# Mutating a minibinder against a ParB-like nuclease domain

The target is a ParB-like nuclease domain-containing protein from Actinomycetes.

Target sequence: MTKDSDKGHDGNPVLWHGEPEEHDYPAAGRYLSLLTDDARAAAIVESLRLAPVTHHVAKDILRASGLPLLTRDNPHVASDLAKIADGRPLSPVLLVRGDLDAGVAAQIADGYHRVCASYLTDENTDIPVKLVAPIGPGPSRSLEP

Starting binder: GRELTPEERRELSRQLDEEYRRFGREAYEAMRREGVSLEVIYEAEDDIYEYFDDNFDYYLKAYAEGELSAEQIFEILLELYLAQQ

Co-folded model of the target and the binder:
């Protein structure tokens, strides 16, 4: 690949570990417990643990999530940018699939700052992710007649 | 000693980070098997890594010069963490 295809890239590719850190899964669970009950959050986390790694580009992840691009003013984004500059690998991102028909955004259950830092490096950074569907409604979700 | 080229620094940084993470995972798994609660392990992991990260240039130099292995760096930081508890 030529340098011209990267357009303004500073020349430091983002490197990635092959799997998430063990503590990323309970962090994802704590986030998901704000969106659903504890039992369903735990089931989604277990599904993430078992999911294969796939890849999506940084710009698509942000757009699907609807989250803003955080910049280097955020200390966690700054820390991740420093790791990228040093060639230190980042952990894969944990995602929960949205629902296009219901208008539900994808959830970045863990790794939002790493997505932002990757985007700031190159919006087309191909990010390793674990992506799962949300677990279906539990008994306490009585939206149906 | 001499300064690392940018390419040398990046490769050594990658190696150190990966090796450090591997040894840390083994230690934390051992703590889990000995019955240490997950909450204590996650706090230790987070605090120890933060100190490693904050002092990365120092440890990278020691690693590059062959003075410390990634395992020795992890053990030093774990001992410091435990001494402060």
């Amino acid at each position: 690949m030529t340098k011209d295809s990267d357009k303004g890239h500073d020349g430091n590719p983002v490197l990635w570990h092959g799997e998430p850190e063990e503590h990323d899964y309970p962090a994802a669970g704590r986030y998901l417990s704000l969106l659903t009950d504890d039992a369903r959050a735990a089931a989604i986390v277990e599904s993430l643990r078992l999911a294969p790694v796939t890849h999506h580009v940084a710009k698509d992840i942000l757009r699907a999530s609807g989250l803003p691009l955080l910049t280097r003013d955020n200390p966690h984004v700054a820390s991740d940018l420093a790791k990228i500059a040093d060639g230190r690998p980042l952990s894969p991102v944990l995602l929960v699939r949205g629902d296009l028909d219901a208008g539900v955004a994808a959830q970045i259950a863990d790794g939002y700052h790493r997505v932002c830092a990757s985007y700031l490096t190159d919006e087309n950074t191909d990010i390793p992710v674990k992506l799962v569907a949300p677990i279906g409604p539990g008994p306490s979700r009585s939206l149906e007649p | 000693g001499r300064e690392l080229t940018p390419e040398e620094r990046r490769e050594l940084s990658r190696q150190l980070d990966e090796e450090y993470r591997r040894f840390g995972r083994e230690a934390y798994e051992a703590m889990r098997r000995e019955g240490v609660s997950l909450e204590v392990i996650y706090e230790a992991e987070d605090d120890i890594y933060e100190y490693f990260d904050d002092n990365f240039d120092y440890y990278l130099k020691a690693y590059a010069e062959g003075e410390l292995s990634a395992e020795q760096i992890f053990e030093i930081l774990l001992e410091l963490y435990l001494a402060q508890q």

Every structure and binding effect described here is computed rather than measured.

## 1. E45Q

With E45Q, predicted binding is about unchanged. In the binder's second helix, E45 rests against target H23, close to the like-charged target E21. Glutamine keeps the packing and drops the charge, so that repulsion apparently costs little. The starting design remains the current lead.

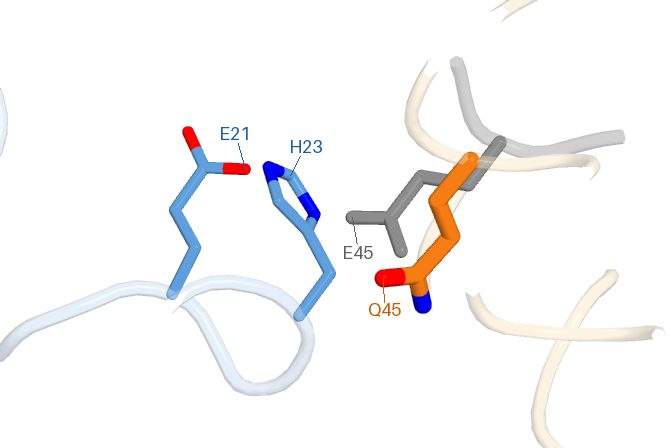
E45Q beside target E21 and H23, with the old side chain gray, the new one orange and target residues blue. Dashes in these pictures mark polar contacts in a single prediction; only those that persist from model to model count as bonds in the text.

## 2. P6R, D17S, R21H, D46A

This variant is predicted to bind more tightly and becomes the current lead. In the first helix, H21 gives up arginine's salt bridge to target E21 but hydrogen bonds to it instead, still touching target H17 and the E19 backbone. S17 loses a salt bridge to target R88 while staying against target P89. R6 only grazes the target, and position 46 has no steady contact before or after. Binder E18 gains a hydrogen bond to target H17, but no single mutation can take the credit.

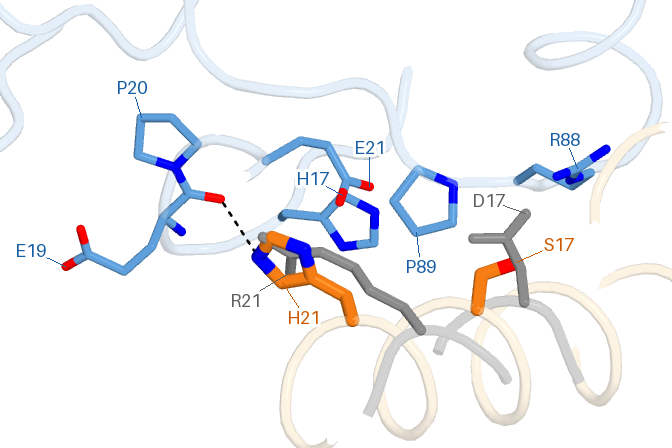
R21H and D17S with target H17, E19, P20, E21, R88 and P89.

## 3. L80Q

L80Q is superior by the score and is carried forward. Neither side chain at this third-helix position makes steady contact with the target, so the interface does not explain the gain.

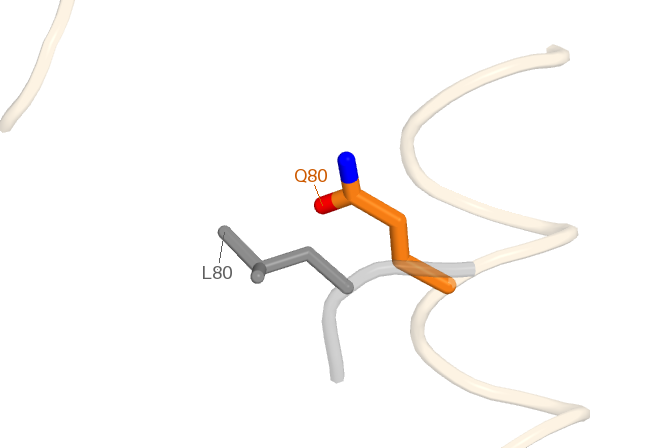
L80Q, with no target residue near enough to draw.

## 4. R10G

R10G is expected to be a much weaker binder. From the first helix, R10 hydrogen bonds to target N12 and the A85 backbone and lies against target D86. Glycine can only brush the surface, and the binder shifts, losing contacts at R14, S17 and E18 while forming a few others. The long arginine probably anchors this end of the helix.

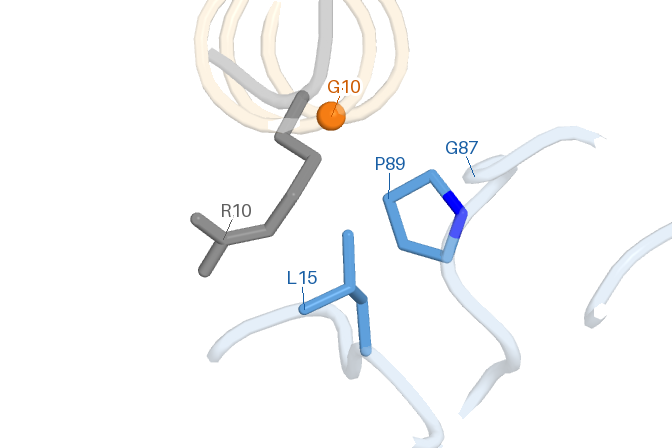
R10G near target L15, G87 and P89, with the old binder laid onto the new pose.

## 5. R10E, Y42F, Y49E

Together, these are predicted to bind far more weakly, with no reliable placement on the target. R10E puts an acid where arginine met target D86. In the second helix, Y49E removes a ring that lay against target E21 and H23 and hydrogen bonded to target K83. Y42F is milder chemistry, keeping a ring at the position facing target E22, Y25 and P26.

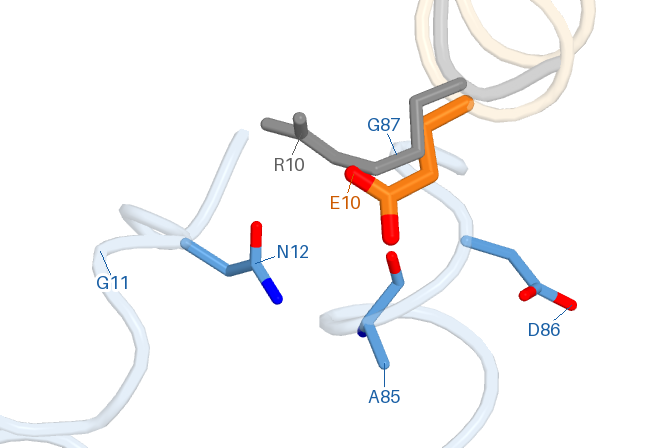
R10E laid onto the earlier pose, near target N12, A85 and D86.

## 6. R9M, L38Y, Y42I, F56Q

This combination is far inferior by the score, and its pose is uncertain. Binder R9 and L38 only skimmed target D86 and R49, respectively. The likelier losses are two aromatic rings: Y42 against target E22, Y25 and P26, and F56 against target R88.

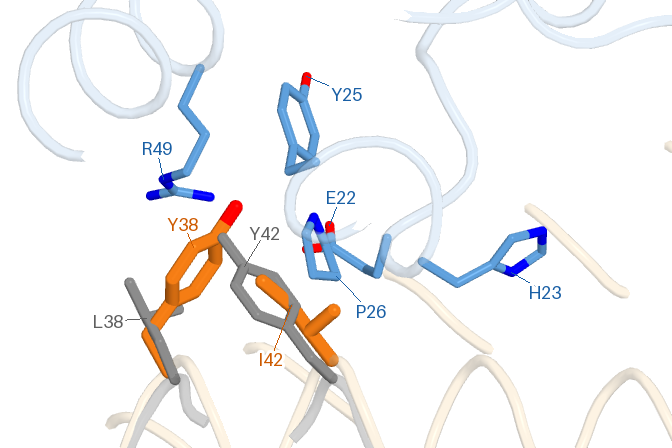
Y42I and L38Y laid onto the earlier pose, near target E22, Y25, P26 and R49.

## 7. E3P, Y49S, Q84E

The prediction for this variant is much weaker binding. Binder positions 3 and 84 make no steady target contact in either form, which points suspicion at Y49S. Serine hardly reaches target E21 and H23, and the hydrogen bond to target K83 disappears.

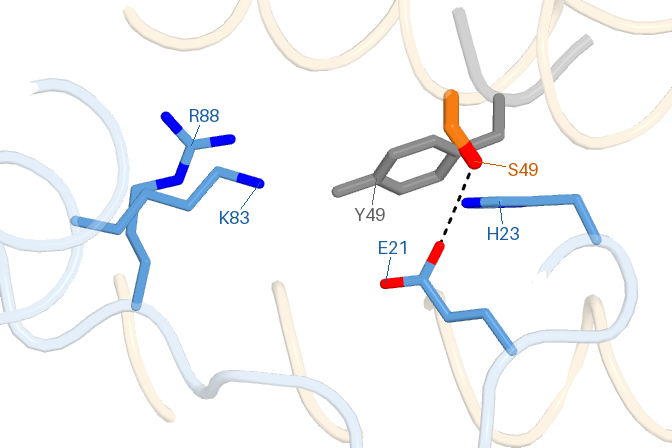
Y49S with target E21, H23, K83 and R88.

## 8. R9H, E18Y, D53R

These three are expected to make a far weaker binder, and no dependable pose emerges. D53 formed salt bridges from the second helix to target K83 and R88, so arginine there would probably be repelled. E18Y replaces a residue that hydrogen bonded to target H17 and touched target P89, while R9H alters only a glancing contact.

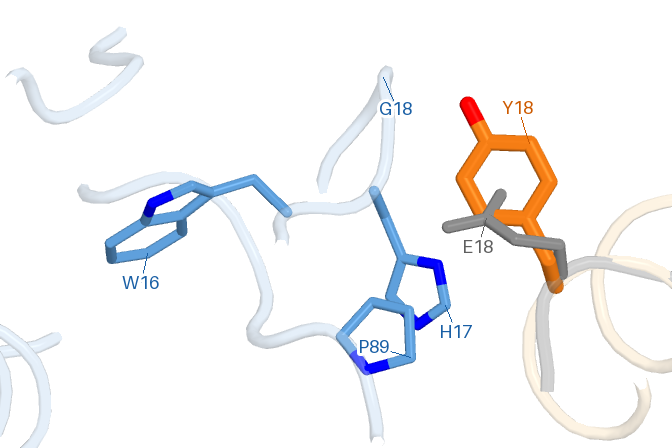
E18Y laid onto the earlier pose, near target W16, H17 and P89.

## 9. R10N, H21S, R25K

By the score, this variant is far inferior, with no trustworthy pose. Asparagine likely lacks R10's reach to target N12 and A85, and serine offers little of H21's packing against target H17 and E21. R25K retains the positive charge that paired with target E22. Their separate effects cannot be read here.

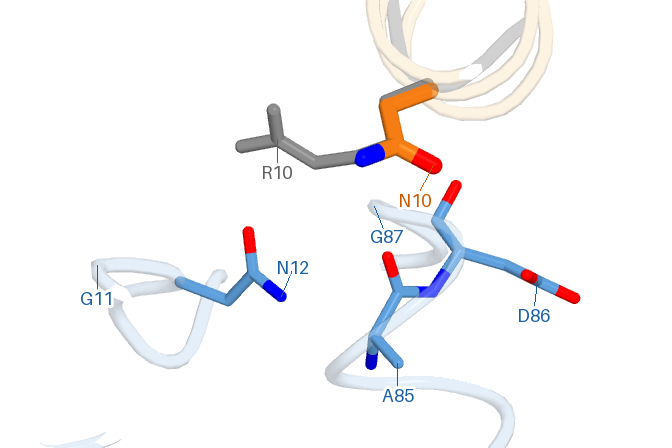
R10N laid onto the earlier pose, near target N12, A85 and D86.

## 10. R10H, A46L, Y49M, F56K

Binding is predicted to be far weaker, and the binder finds no clear placement. Three contacts are disturbed at once: R10's hydrogen bonds, Y49's bond to target K83, and F56's packing on target R88, where lysine would set two positive charges together. A46L also adds bulk beside target H23.

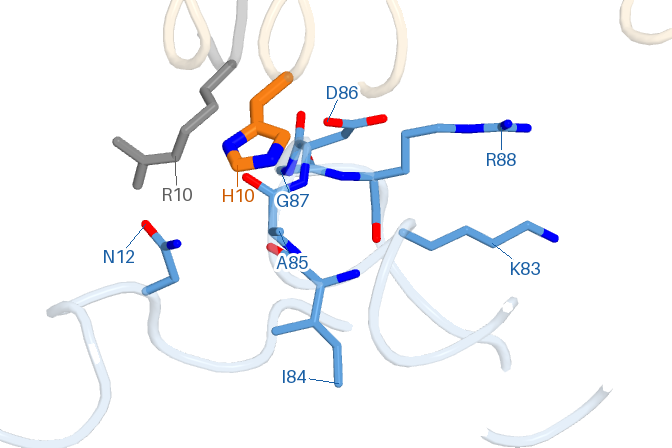
R10H laid onto the earlier pose, near target N12 and K83 through R88.

## 11. S13H, H21D, F56Y

This set is expected to bind much more weakly and has no convincing pose. H21D brings a negative charge up to target E19 and E21, a plausible source of repulsion. S13H enlarges a residue that just reached target D86, G87 and R88, and F56Y adds a hydroxyl to the ring against target R88.

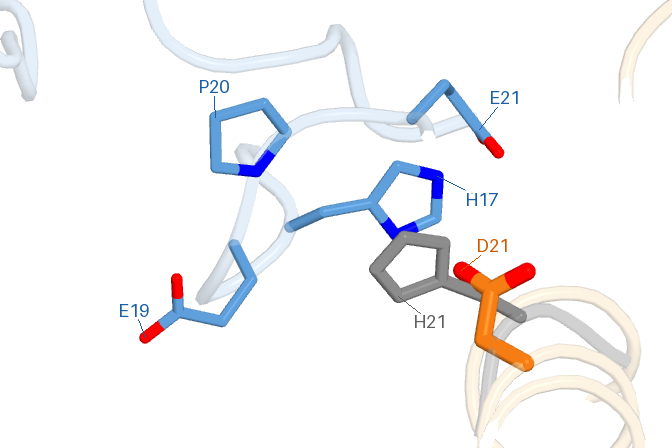
H21D laid onto the earlier pose, near target H17, E19, P20 and E21.

## 12. H21Y

H21Y alone is far inferior by the score. Tyrosine still packs against target H17 and E21 and bonds to the E19 backbone, but histidine's hydrogen bond to target E21 is gone. That bond, or the smaller ring's fit, may matter, although the modest contact changes do not fully explain so large a drop.

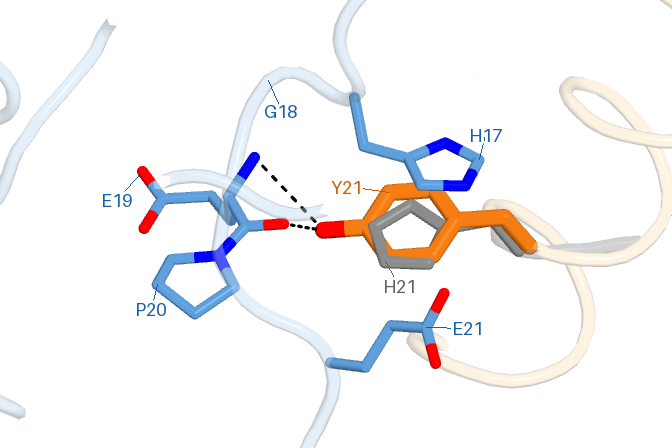
H21Y with target H17 through E21.

## 13. R25K

On its own, R25K is predicted to bind more tightly, making it the current lead. This first-helix residue keeps its salt bridge to target E22 and gains a hydrogen bond to the backbone of target P20. Lysine's compact charged tip may fit this acidic stretch better. The result also suggests that R10N or H21S caused the loss in variant 9.

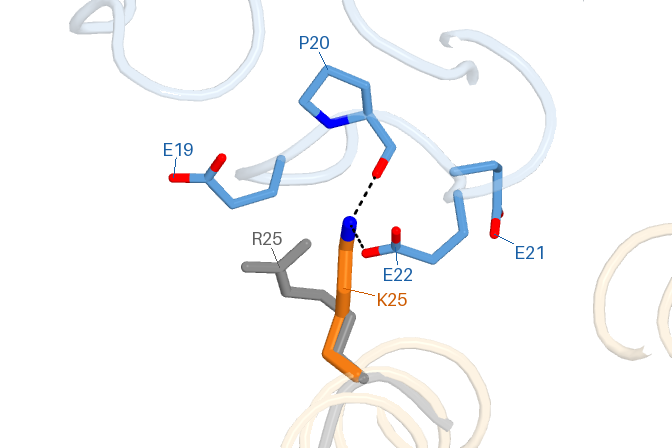
R25K with target E19, P20, E21 and E22.

## 14. L38A, I41R, E45Y

These second-helix mutations are expected to give a stronger binder, and all three join the current lead. E45 hydrogen bonded to target H23 but sat near the like-charged target E21. Y45 hydrogen bonds to that glutamate instead and lies across target E21, E22 and H23. Since E45Q made little difference, the ring and its reach may matter more than removing the charge. A38 and R41 make no steady target contact, but their contribution cannot be excluded.

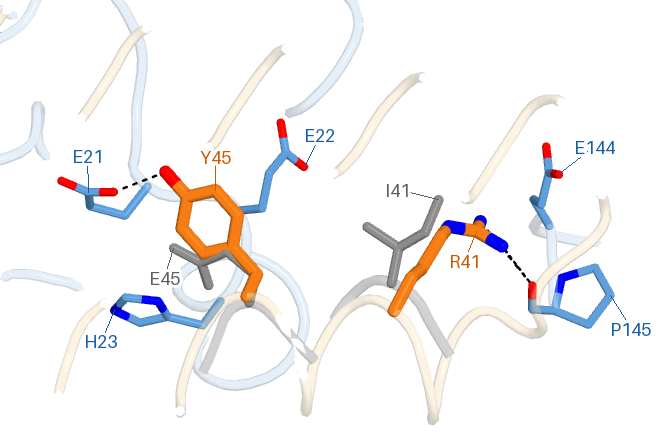
E45Y and I41R with target E21, E22, H23, E144 and P145.

## 15. Y49S

Y49S by itself is predicted to bind far more weakly, leaving no reliable pose. Serine is probably too short to replace either the ring against target E21 and H23 or the hydroxyl reaching target K83. This supports the suspicion raised by variant 7.

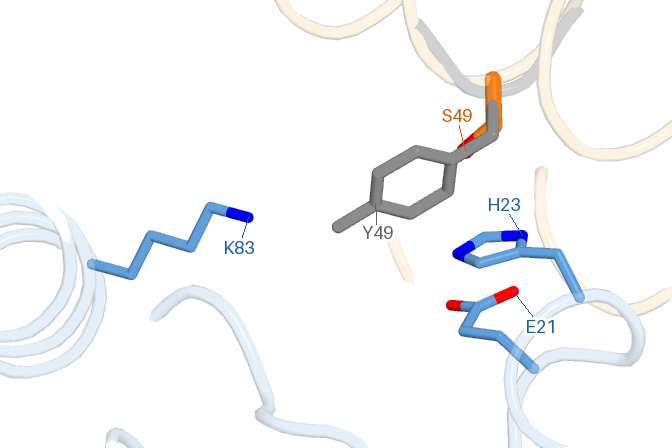
Y49S laid onto the earlier pose, near target E21, H23 and K83.

## 16. S13G, K25E, Y42E, F52Y

The score ranks this variant as far inferior. K25E erases the salt bridges that the current lead makes to target E19 and E22. E42 gains a salt bridge to target R49, but puts a negative charge beside target E22, where tyrosine had packed. G13 loses a hydrogen bond to the target's D86 backbone, and Y52 loses a faint contact with target R88. Adding acids along an acidic surface is a likely cause.

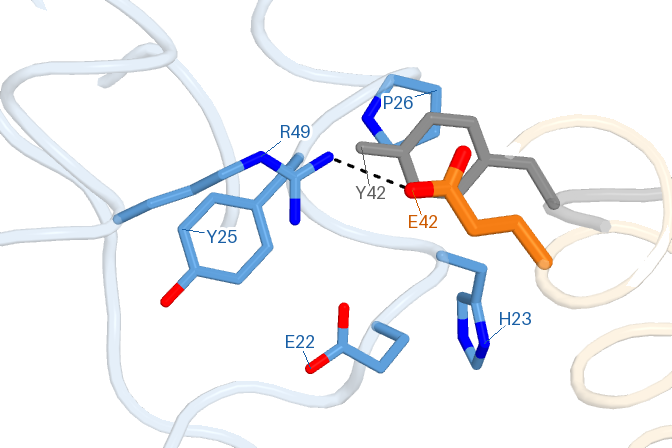
Y42E with target E22, H23, Y25, P26 and R49.

## 17. R9P, R14T, Y49E

A much weaker binder is expected here, with its placement unresolved. R9P removes the current lead's salt bridge to target D86 and may distort the first helix. R14T shortens the residue touching target L15, and Y49E trades the ring for an acid beside target E21.

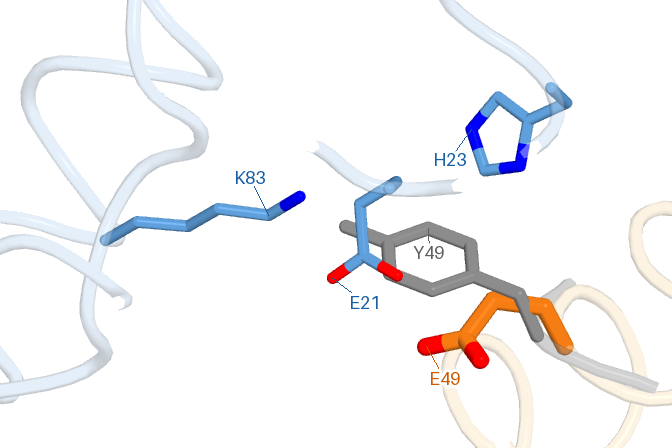
Y49E laid onto the earlier pose, near target E21, H23 and K83.

## 18. R9A, R32K, Y49S

This trio is predicted to bind far more weakly and yields no credible pose. R9A gives up the salt bridge to target D86, while binder R32 had no steady contact to lose. Y49S could account for the result alone, as variant 15 shows.

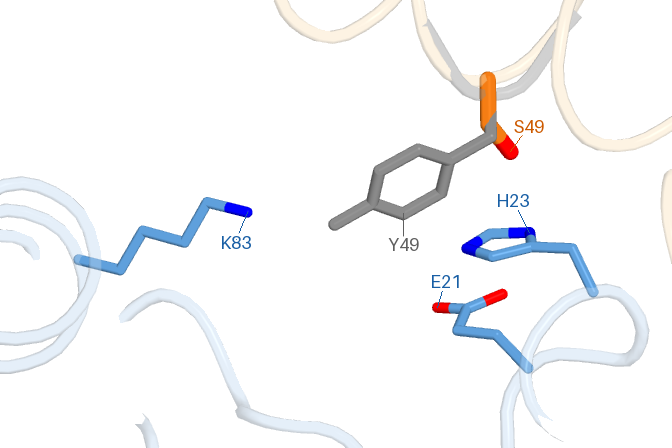
Y49S laid onto the earlier pose, beside target E21, H23 and K83.

## 19. F56Q

F56Q is far inferior by the score, and the pose becomes uncertain. F56 rests against target R88, and aromatic rings often pair well with arginine's flat, charged end. Glutamine presumably cannot supply that surface.

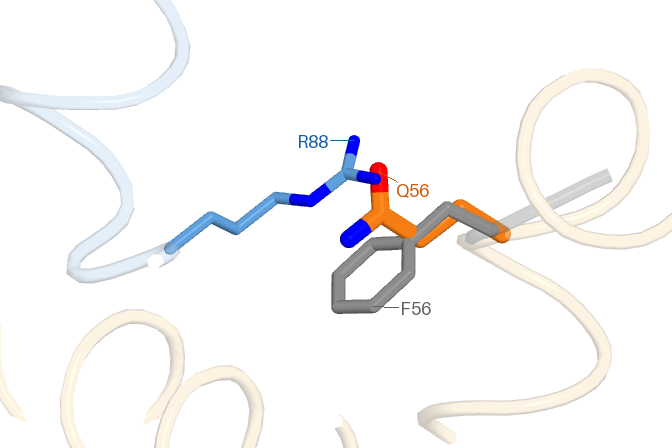
F56Q laid onto the earlier pose, beside target R88.

## What this target wants

The best design is variant 14, which carries P6R, D17S, R21H, R25K, L38A, I41R, E45Y, D46A and L80Q. It is predicted to bind far more tightly than the start, with a confidently modelled interface.

Final binder: GRELTREERRELSRQLSEEYHRFGKEAYEAMRREGVSAEVRYEAYADIYEYFDDNFDYYLKAYAEGELSAEQIFEILLEQYLAQQ

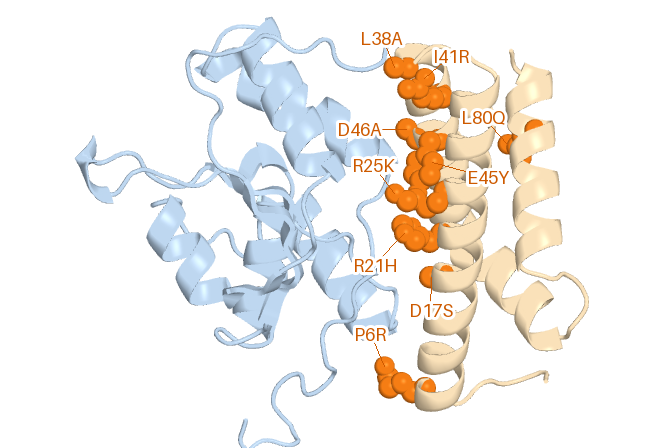
The final complex, with the target pale blue, the binder pale orange and side chains that differ from the start as orange spheres.

On the binder's first helix, the predictions favor arginine at 10 to reach target N12 and the backbone around A85, histidine at 21 against target H17 and E21, and lysine at 25 to pair with target E19 and E22. On the second, they favor tyrosine at 49 to span target E21, H23 and K83, and phenylalanine at 56 against target R88. Single mutations support each of these choices.

The case for tyrosines at binder positions 42 and 45, along target E21 to P26, and for aspartate at 53, by target K83 and R88, rests on combined mutations and is less certain.

The predictions argue against shrinking binder R10 or Y49, replacing F56 with a polar side chain, or enlarging H21 to tyrosine. More tentatively, they disfavor new acids facing target E19 to E22 and positive charges facing target K83 and R88.